# Mutations in a minibinder against ribosomal protein L29

A tyrosine set between an aspartate and an arginine on one helix marked the binding site on the target, 50S ribosomal protein L29 from Chromatiaceae. A second helix contributed leucines and basic residues. The binding effects described here were inferred by computation, as were the structures, and none was measured.

Target sequence: MPNDLDSAERLAIPDFMEDRQSDALERREARIRLAKLEADIAYFQARLELIGEPNSSHRAAQRKLFHLLHKATAKQILDTRRRHTELR

Starting binder, 94 residues: SRTDRRVFRYLVRIARILDAIQEVLRKLKRAPPGSAEARALKAEARRLLRELRRYMRKLQKDVKGVKDKEMKDVAEDLLASGVVRDIQDEIKRN

A model of the two together, with the target as the first chain:
Amino acid sequence: MPNDLDSAERLAIPDFMEDRQSDALERREARIRLAKLEADIAYFQARLELIGEPNSSHRAAQRKLFHLLHKATAKQILDTRRRHTELR
Amino acid sequence: SRTDRRVFRYLVRIARILDAIQEVLRKLKRAPPGSAEARALKAEARRLLRELRRYMRKLQKDVKGVKDKEMKDVAEDLLASGVVRDIQDEIKRN
């Protein structure tokens, strides 16, 4: 294979640096997205605790809405963490 | 899906607007009738209701394309709830 020495040296260094830059950008964007999701889920949890037992049809719809949003946001957090296992 | 992500964002916004409206209406009930405070609170409630109507229309437009079954059901229940009309009526009563 006439390209092995040339390919290994050249590809290892430039591809490494490009891949690390792209990975770092992706991790930063994921951290920002995760922080927004964490703020949202804290808000939804607080609202569910304050609403308690609904005393009207509109409060019942509101509680159902917050419960859905909490559950969907929790799933998005778990999915984001799975893709980027080193994030907190 | 793109539609599911858009509808999720609408539902987040709607939830926050509904929460803000309830706070304003609580304050309005305690304000002296005919006061400058009551008038300001009514104006704020009407502004929030306009925002709610805008997002409810966006929700109505997109709900048929939602793929997530639970999200679609919640959106349809919210659209059928009469919440906009009931808030309008409560503003008028105070």

Binder helix 1 lay against target Leu65, Phe66, Leu69 and Ala72 and made polar contacts with Asp40, Tyr43 and Arg47. Helix 3 covered target Leu65 and Leu68 and formed salt bridges with Lys64 and Lys71. All mutations were in the binder, and each design was made from, and compared with, the best so far, called the template.

## F8W

F8W scored about level with the template. In helix 1, Phe8 had rested on target Leu69 and Ala72. The larger indole kept both contacts and reached Leu68, but brought no predicted benefit and was not kept.

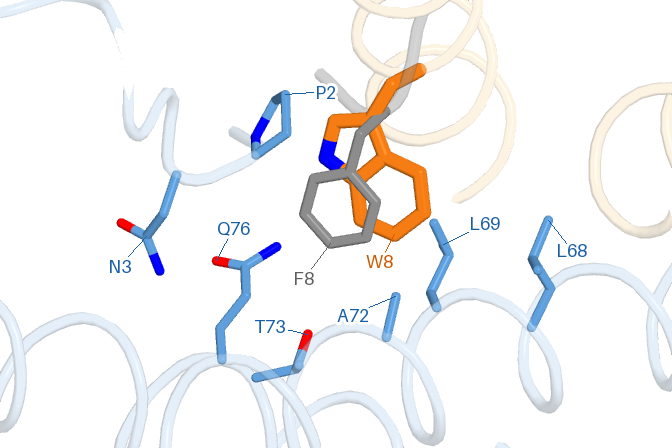
F8W near target Leu68, Leu69 and Ala72, with the old side chain in gray, the new in orange and target residues in blue. These views use one predicted model apiece and draw its polar contacts as dashes; the text counts only contacts that most of the models share.

## A15G + R26A

The predicted effect of A15G + R26A was neutral, and the template stayed. Removing the Ala15 methyl left only glancing contact with target Leu65 and Phe66. Position 26, further along helix 1, had no lasting contact in either form.

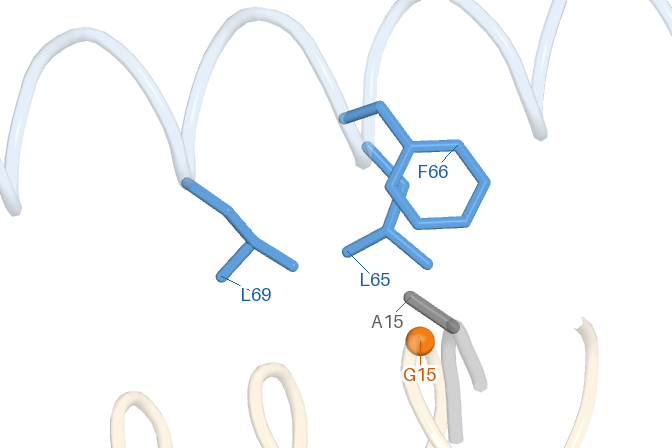
A15G beside target Leu65, Phe66 and Leu69.

## A15L + R16M

With A15L + R16M, the modelled interface deteriorated sharply. Ala15 had nestled against target Leu65 and Phe66, and Arg16 had paired with target Asp40, but the new design could not be placed reliably. Crowding by leucine or loss of the salt bridge could have been responsible.

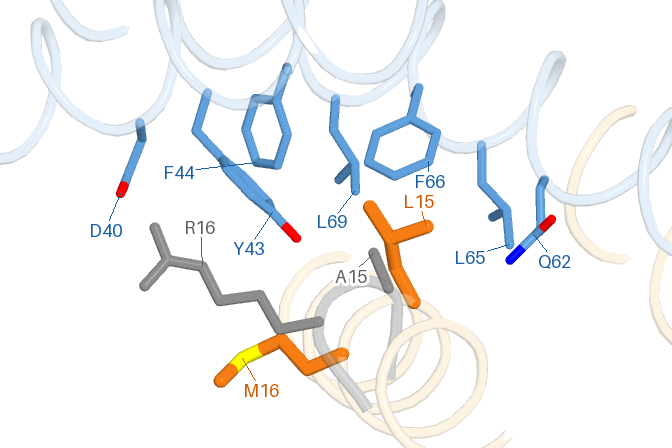
A15L + R16M with target Asp40, Tyr43, Leu65 and Phe66.

## V12L + D19E

V12L + D19E made little predicted difference and was not adopted. Leu12 lay against target Phe44 and Leu69, where valine had only grazed Leu69. Glu19 preserved the salt bridge to target Arg47 but exchanged the hydrogen bond to Tyr43 for packing.

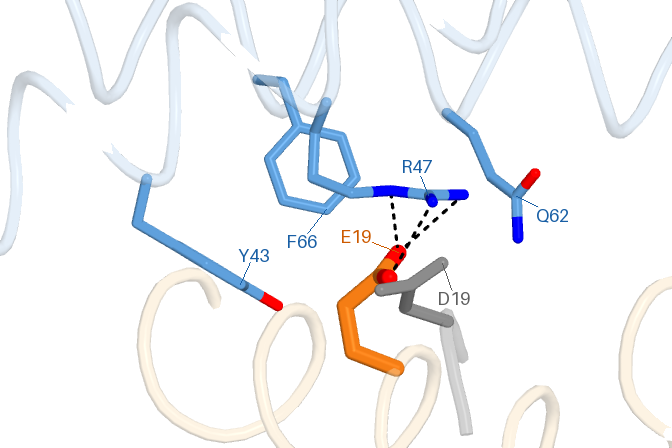
D19E next to target Tyr43 and Arg47.

## F8L

F8L scored above the template and replaced it. Leucine retained the contact with target Ala72 and gave up the one with Leu69. An aromatic ring was apparently unnecessary here, although the contacts did not explain the gain.

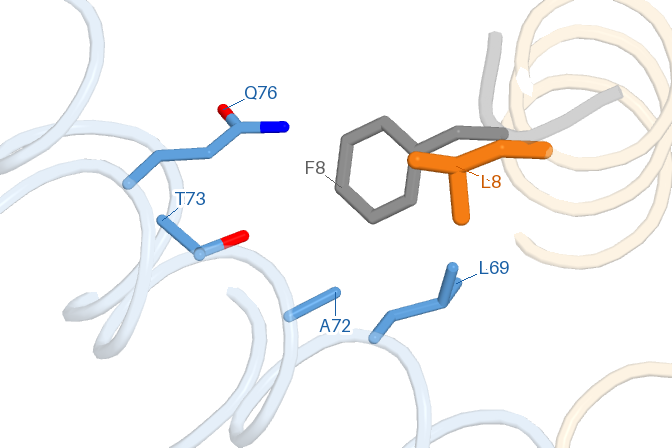
F8L with target Leu69, Ala72, Thr73 and Gln76.

## M71L

The predicted effect of M71L was negative. Met71 in helix 3 had leaned on target Leu68, which leucine scarcely reached, and binder Gln22 also lost a hydrogen bond to target Arg47. The longer, more flexible methionine probably spanned the gap more easily.

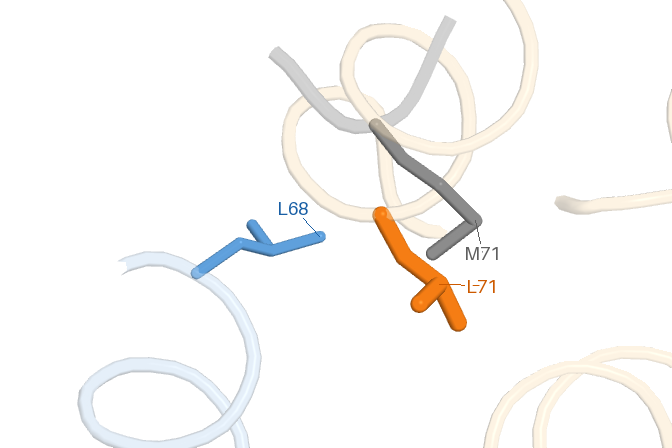
M71L opposite target Leu68.

## L18K + V74A

L18K + V74A scored below the template. Lys18 lost the contact that leucine had made with target Gln62. Val74 in helix 3 had fitted against target Lys64, Leu65 and Leu68, whereas alanine merely brushed Leu68.

Elsewhere, binder Leu11, Val12 and Ala15 lost their packing, Leu8 reached target Gln76, and binder Arg5 approached the like charges of target Arg33 and Arg83. Either mutation might have unsettled the hydrophobic face.

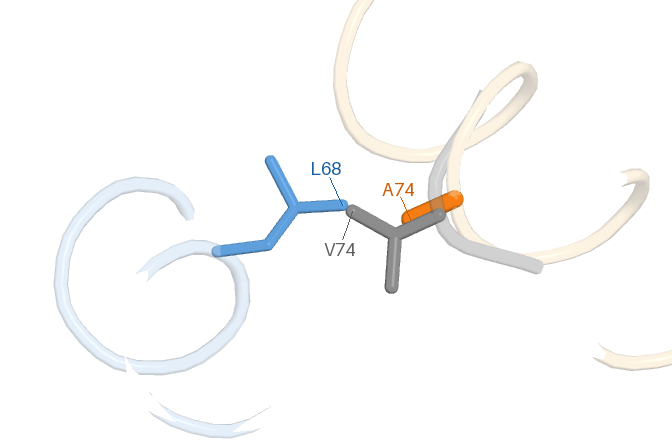
V74A near target Leu68, with the old binder superimposed on the new pose.

## V74Y + D77Q

The modelled interface deteriorated greatly with V74Y + D77Q. Tyr74 kept valine's three packing partners and added hydrogen bonds to the backbone of target Ala61 and Leu65. However, Gln77 lost the salt bridge to target Lys64, and binder Met71 and Val83 parted from target Leu68 and His58, respectively. The bulky ring, the missing charge or both probably outweighed the new bonds.

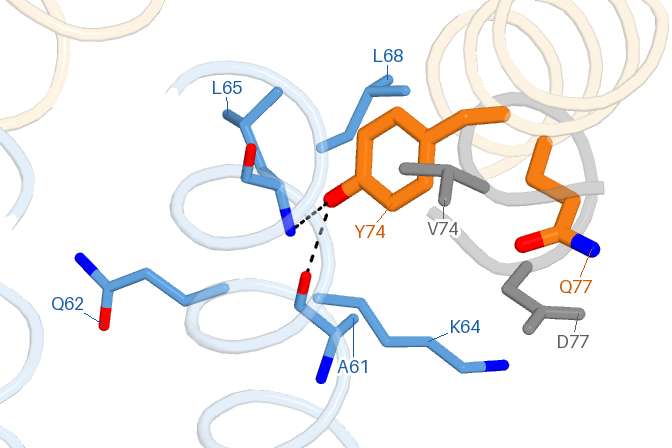
V74Y + D77Q with target Ala61, Lys64, Leu65 and Leu68.

## V74F

V74F scored far below the template. Valine's fit against target Lys64, Leu65 and Leu68 gave way to a complex with no dependable orientation. Since binder Asp77 was retained, the result suggested that an aromatic ring at position 74 was itself too large.

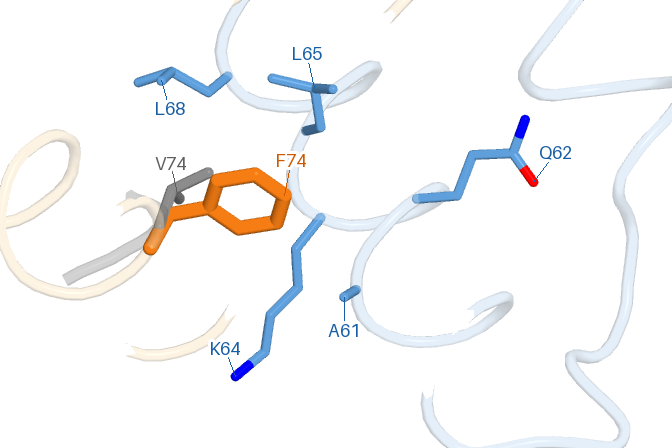
V74F laid onto the earlier design's pose, beside target Lys64, Leu65 and Leu68.

## L78P + S81A

L78P + S81A had a strongly negative predicted effect. Leu78 had skimmed target Ala61 and Leu65, and Ser81 had made a backbone hydrogen bond with target Ser57. Neither replacement held a contact, and binder Val12, Ala15 and Val83 lost their packing too. Proline, which lacks an amide hydrogen, may have distorted helix 3, though it was not tested alone.

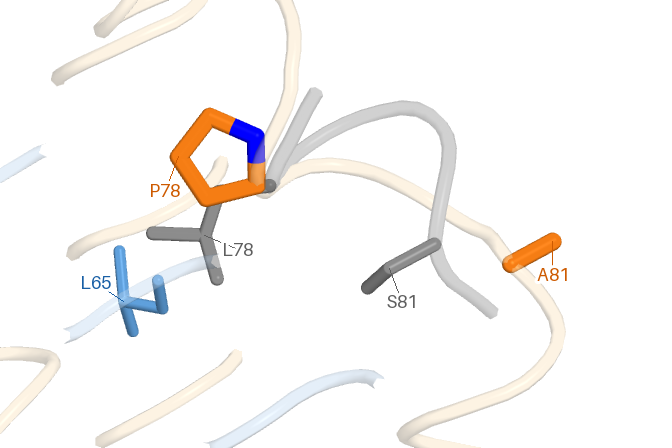
L78P + S81A and target Leu65, with the old binder superimposed on the new pose.

## R16F + D19G

With R16F + D19G the modelled interface improved, and both mutations entered the template. Phe16 gave up arginine's salt bridge to target Asp40, stayed against Tyr43 and added Phe44. Gly19 shed aspartate's bonds to target Tyr43 and Arg47, hardly touching either, while binder Ser81 settled against target His58. Aromatic packing, perhaps helped by the room glycine left, seemed to outweigh the polar losses.

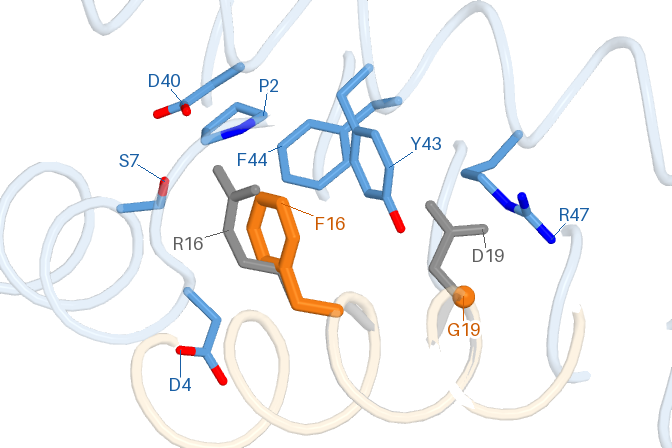
R16F + D19G near target Asp40, Tyr43, Phe44 and Arg47, with the old binder superimposed on the new pose.

## R9K + G19R

R9K + G19R scored far below the template. Position 9 made no stable target contact before or after, while Arg19 pressed against target Tyr43. Arg19 was the likelier cause, since it brought bulk and positive charge close to target Arg47.

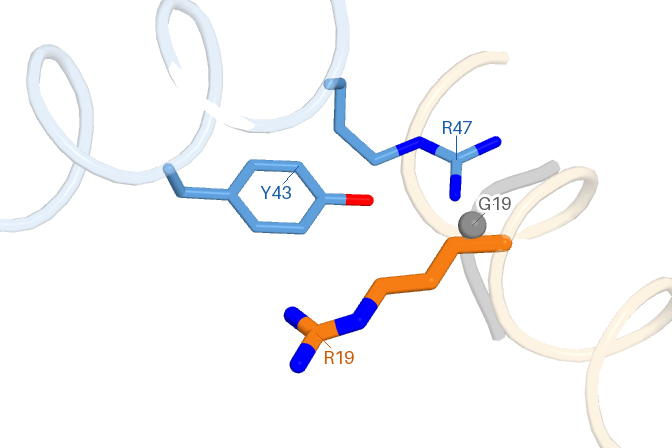
G19R beside target Tyr43 and Arg47.

## R5A + Q22N

R5A + Q22N scored on a par with the template, which was retained. Position 5 engaged the target in neither form. The shorter amide at position 22 switched its hydrogen bond from target Arg47 to Gln62, apparently an even trade, and binder Phe16 gained contact with target Asp40.

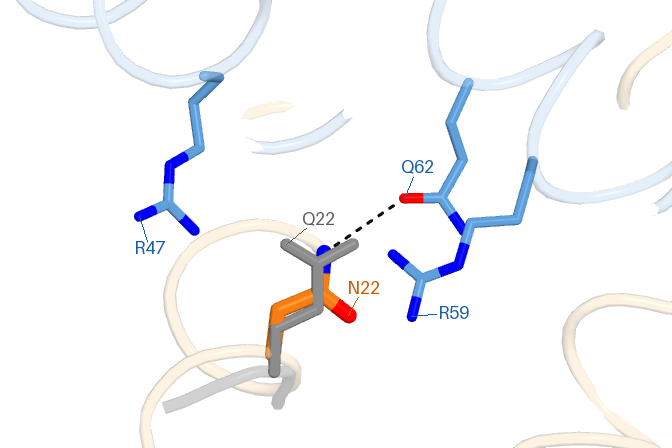
Q22N among target Arg47, Arg59 and Gln62.

## A15G + Q22D

The predicted effect of A15G + Q22D was positive, and the pair was carried forward. Asp22 replaced glutamine's hydrogen bond to target Arg47 with packing on that residue and salt bridges to both Arg47 and Arg59. Gly15 traded packing on target Leu65 and Phe66 for light contact with them, Tyr43 and Leu69. Binder Leu8 and Phe16 gained packing against target Ala72 and Asp40, respectively.

Charge pairing was a plausible source of the gain, as A15G had appeared in a neutral design earlier, but Q22D was never isolated.

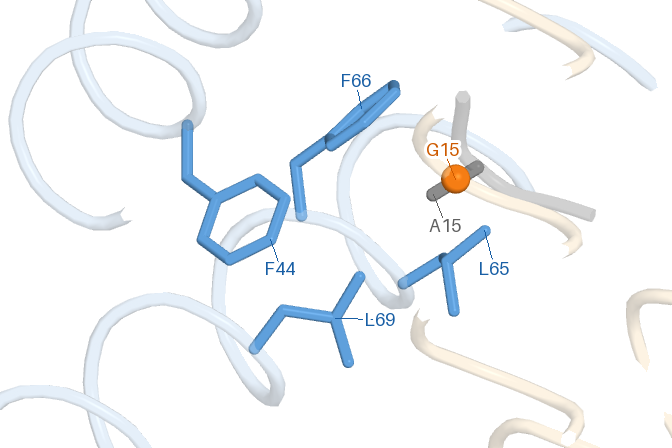
A15G with target Phe44, Leu65, Phe66 and Leu69.

## G19K + L78V

G19K + L78V made the modelled interface deteriorate severely. Lys19 met target Tyr43, and Val78 sat more firmly on target Leu65 than leucine had. Meanwhile, binder Ser81 and Asp86 lost their hold on target His58, suggesting that one or both mutations had shifted the binder.

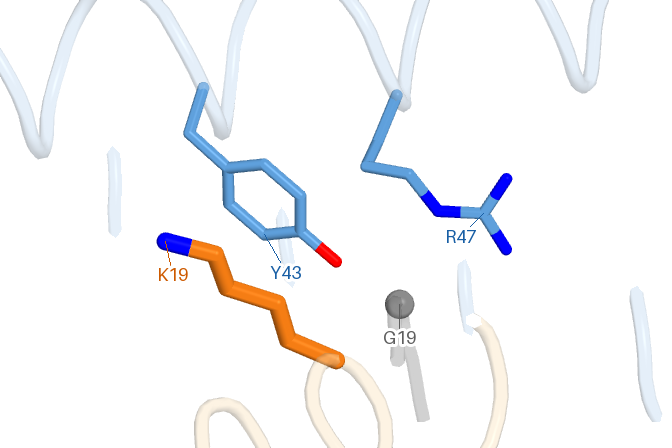
G19K near target Tyr43 and Arg47.

## G19Q

G19Q had a large negative predicted effect. Glutamine lay against target Tyr43 and Arg47, which glycine had only grazed, but binder Leu18 left target Gln62. Target His58 also lost its packing with binder Ser81 and its hydrogen bond with Asp86. Even an uncharged side chain thus seemed to displace the binder. Aspartate and glutamate had been tolerated alongside Arg16, so the need for space probably depended on later mutations such as R16F.

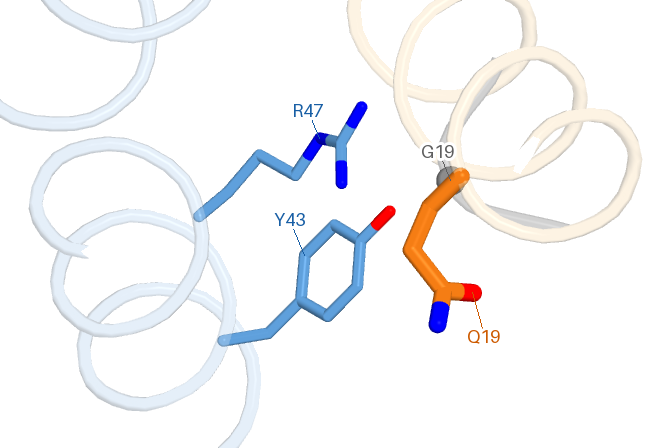
G19Q next to target Tyr43 and Arg47.

## The final design and the target's preferences

The best design combined F8L + A15G + R16F + G at position 19 (D19G) + Q22D, all in helix 1. It scored far above the starting binder, and its interface was predicted with confidence.

Final sequence: SRTDRRVLRYLVRIGFILGAIDEVLRKLKRAPPGSAEARALKAEARRLLRELRRYMRKLQKDVKGVKDKEMKDVAEDLLASGVVRDIQDEIKRN

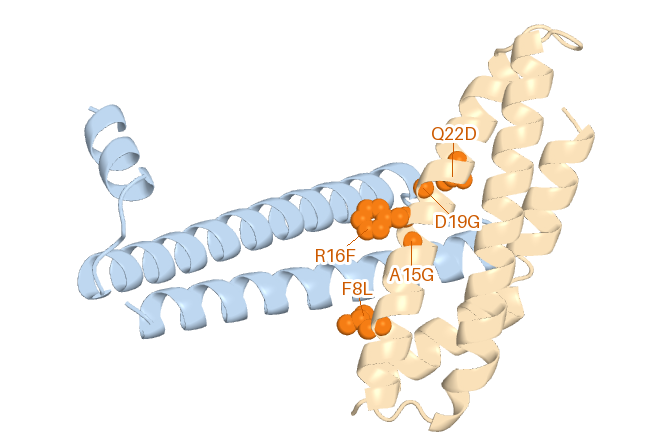
The whole final complex, with the target in pale blue, the binder in pale orange and side chains that differ from the start as orange spheres.

On binder helix 1, the predictions favored aliphatic side chains at positions 8, 11, 12 and 18, facing target Ala72, Leu65, Leu69 and Gln62, respectively. They also favored Phe16 against target Tyr43 and Phe44, together with Gly19, and a small residue at position 15 together with an aspartate at 22 that paired with target Arg47 and Arg59.

On helix 3, they favored flexible Met71 and compact Val74 over the target's leucines, flanked by acidic Glu70 and Asp77 opposite target Lys71 and Lys64. Binder Ser81, with Val83 and Asp86 of helix 4, completed the modelled interface at target His58.

The predictions argued against aromatic rings at binder position 74, leucine at 71, and long side chains at 19 once Phe16 was present. Leu15, Met16, Lys18, Ala74, Gln77 and Pro78 were suspect, though seen only in paired mutations. Extra contacts at a mutated position did not by themselves raise predicted binding, especially when contacts elsewhere were lost.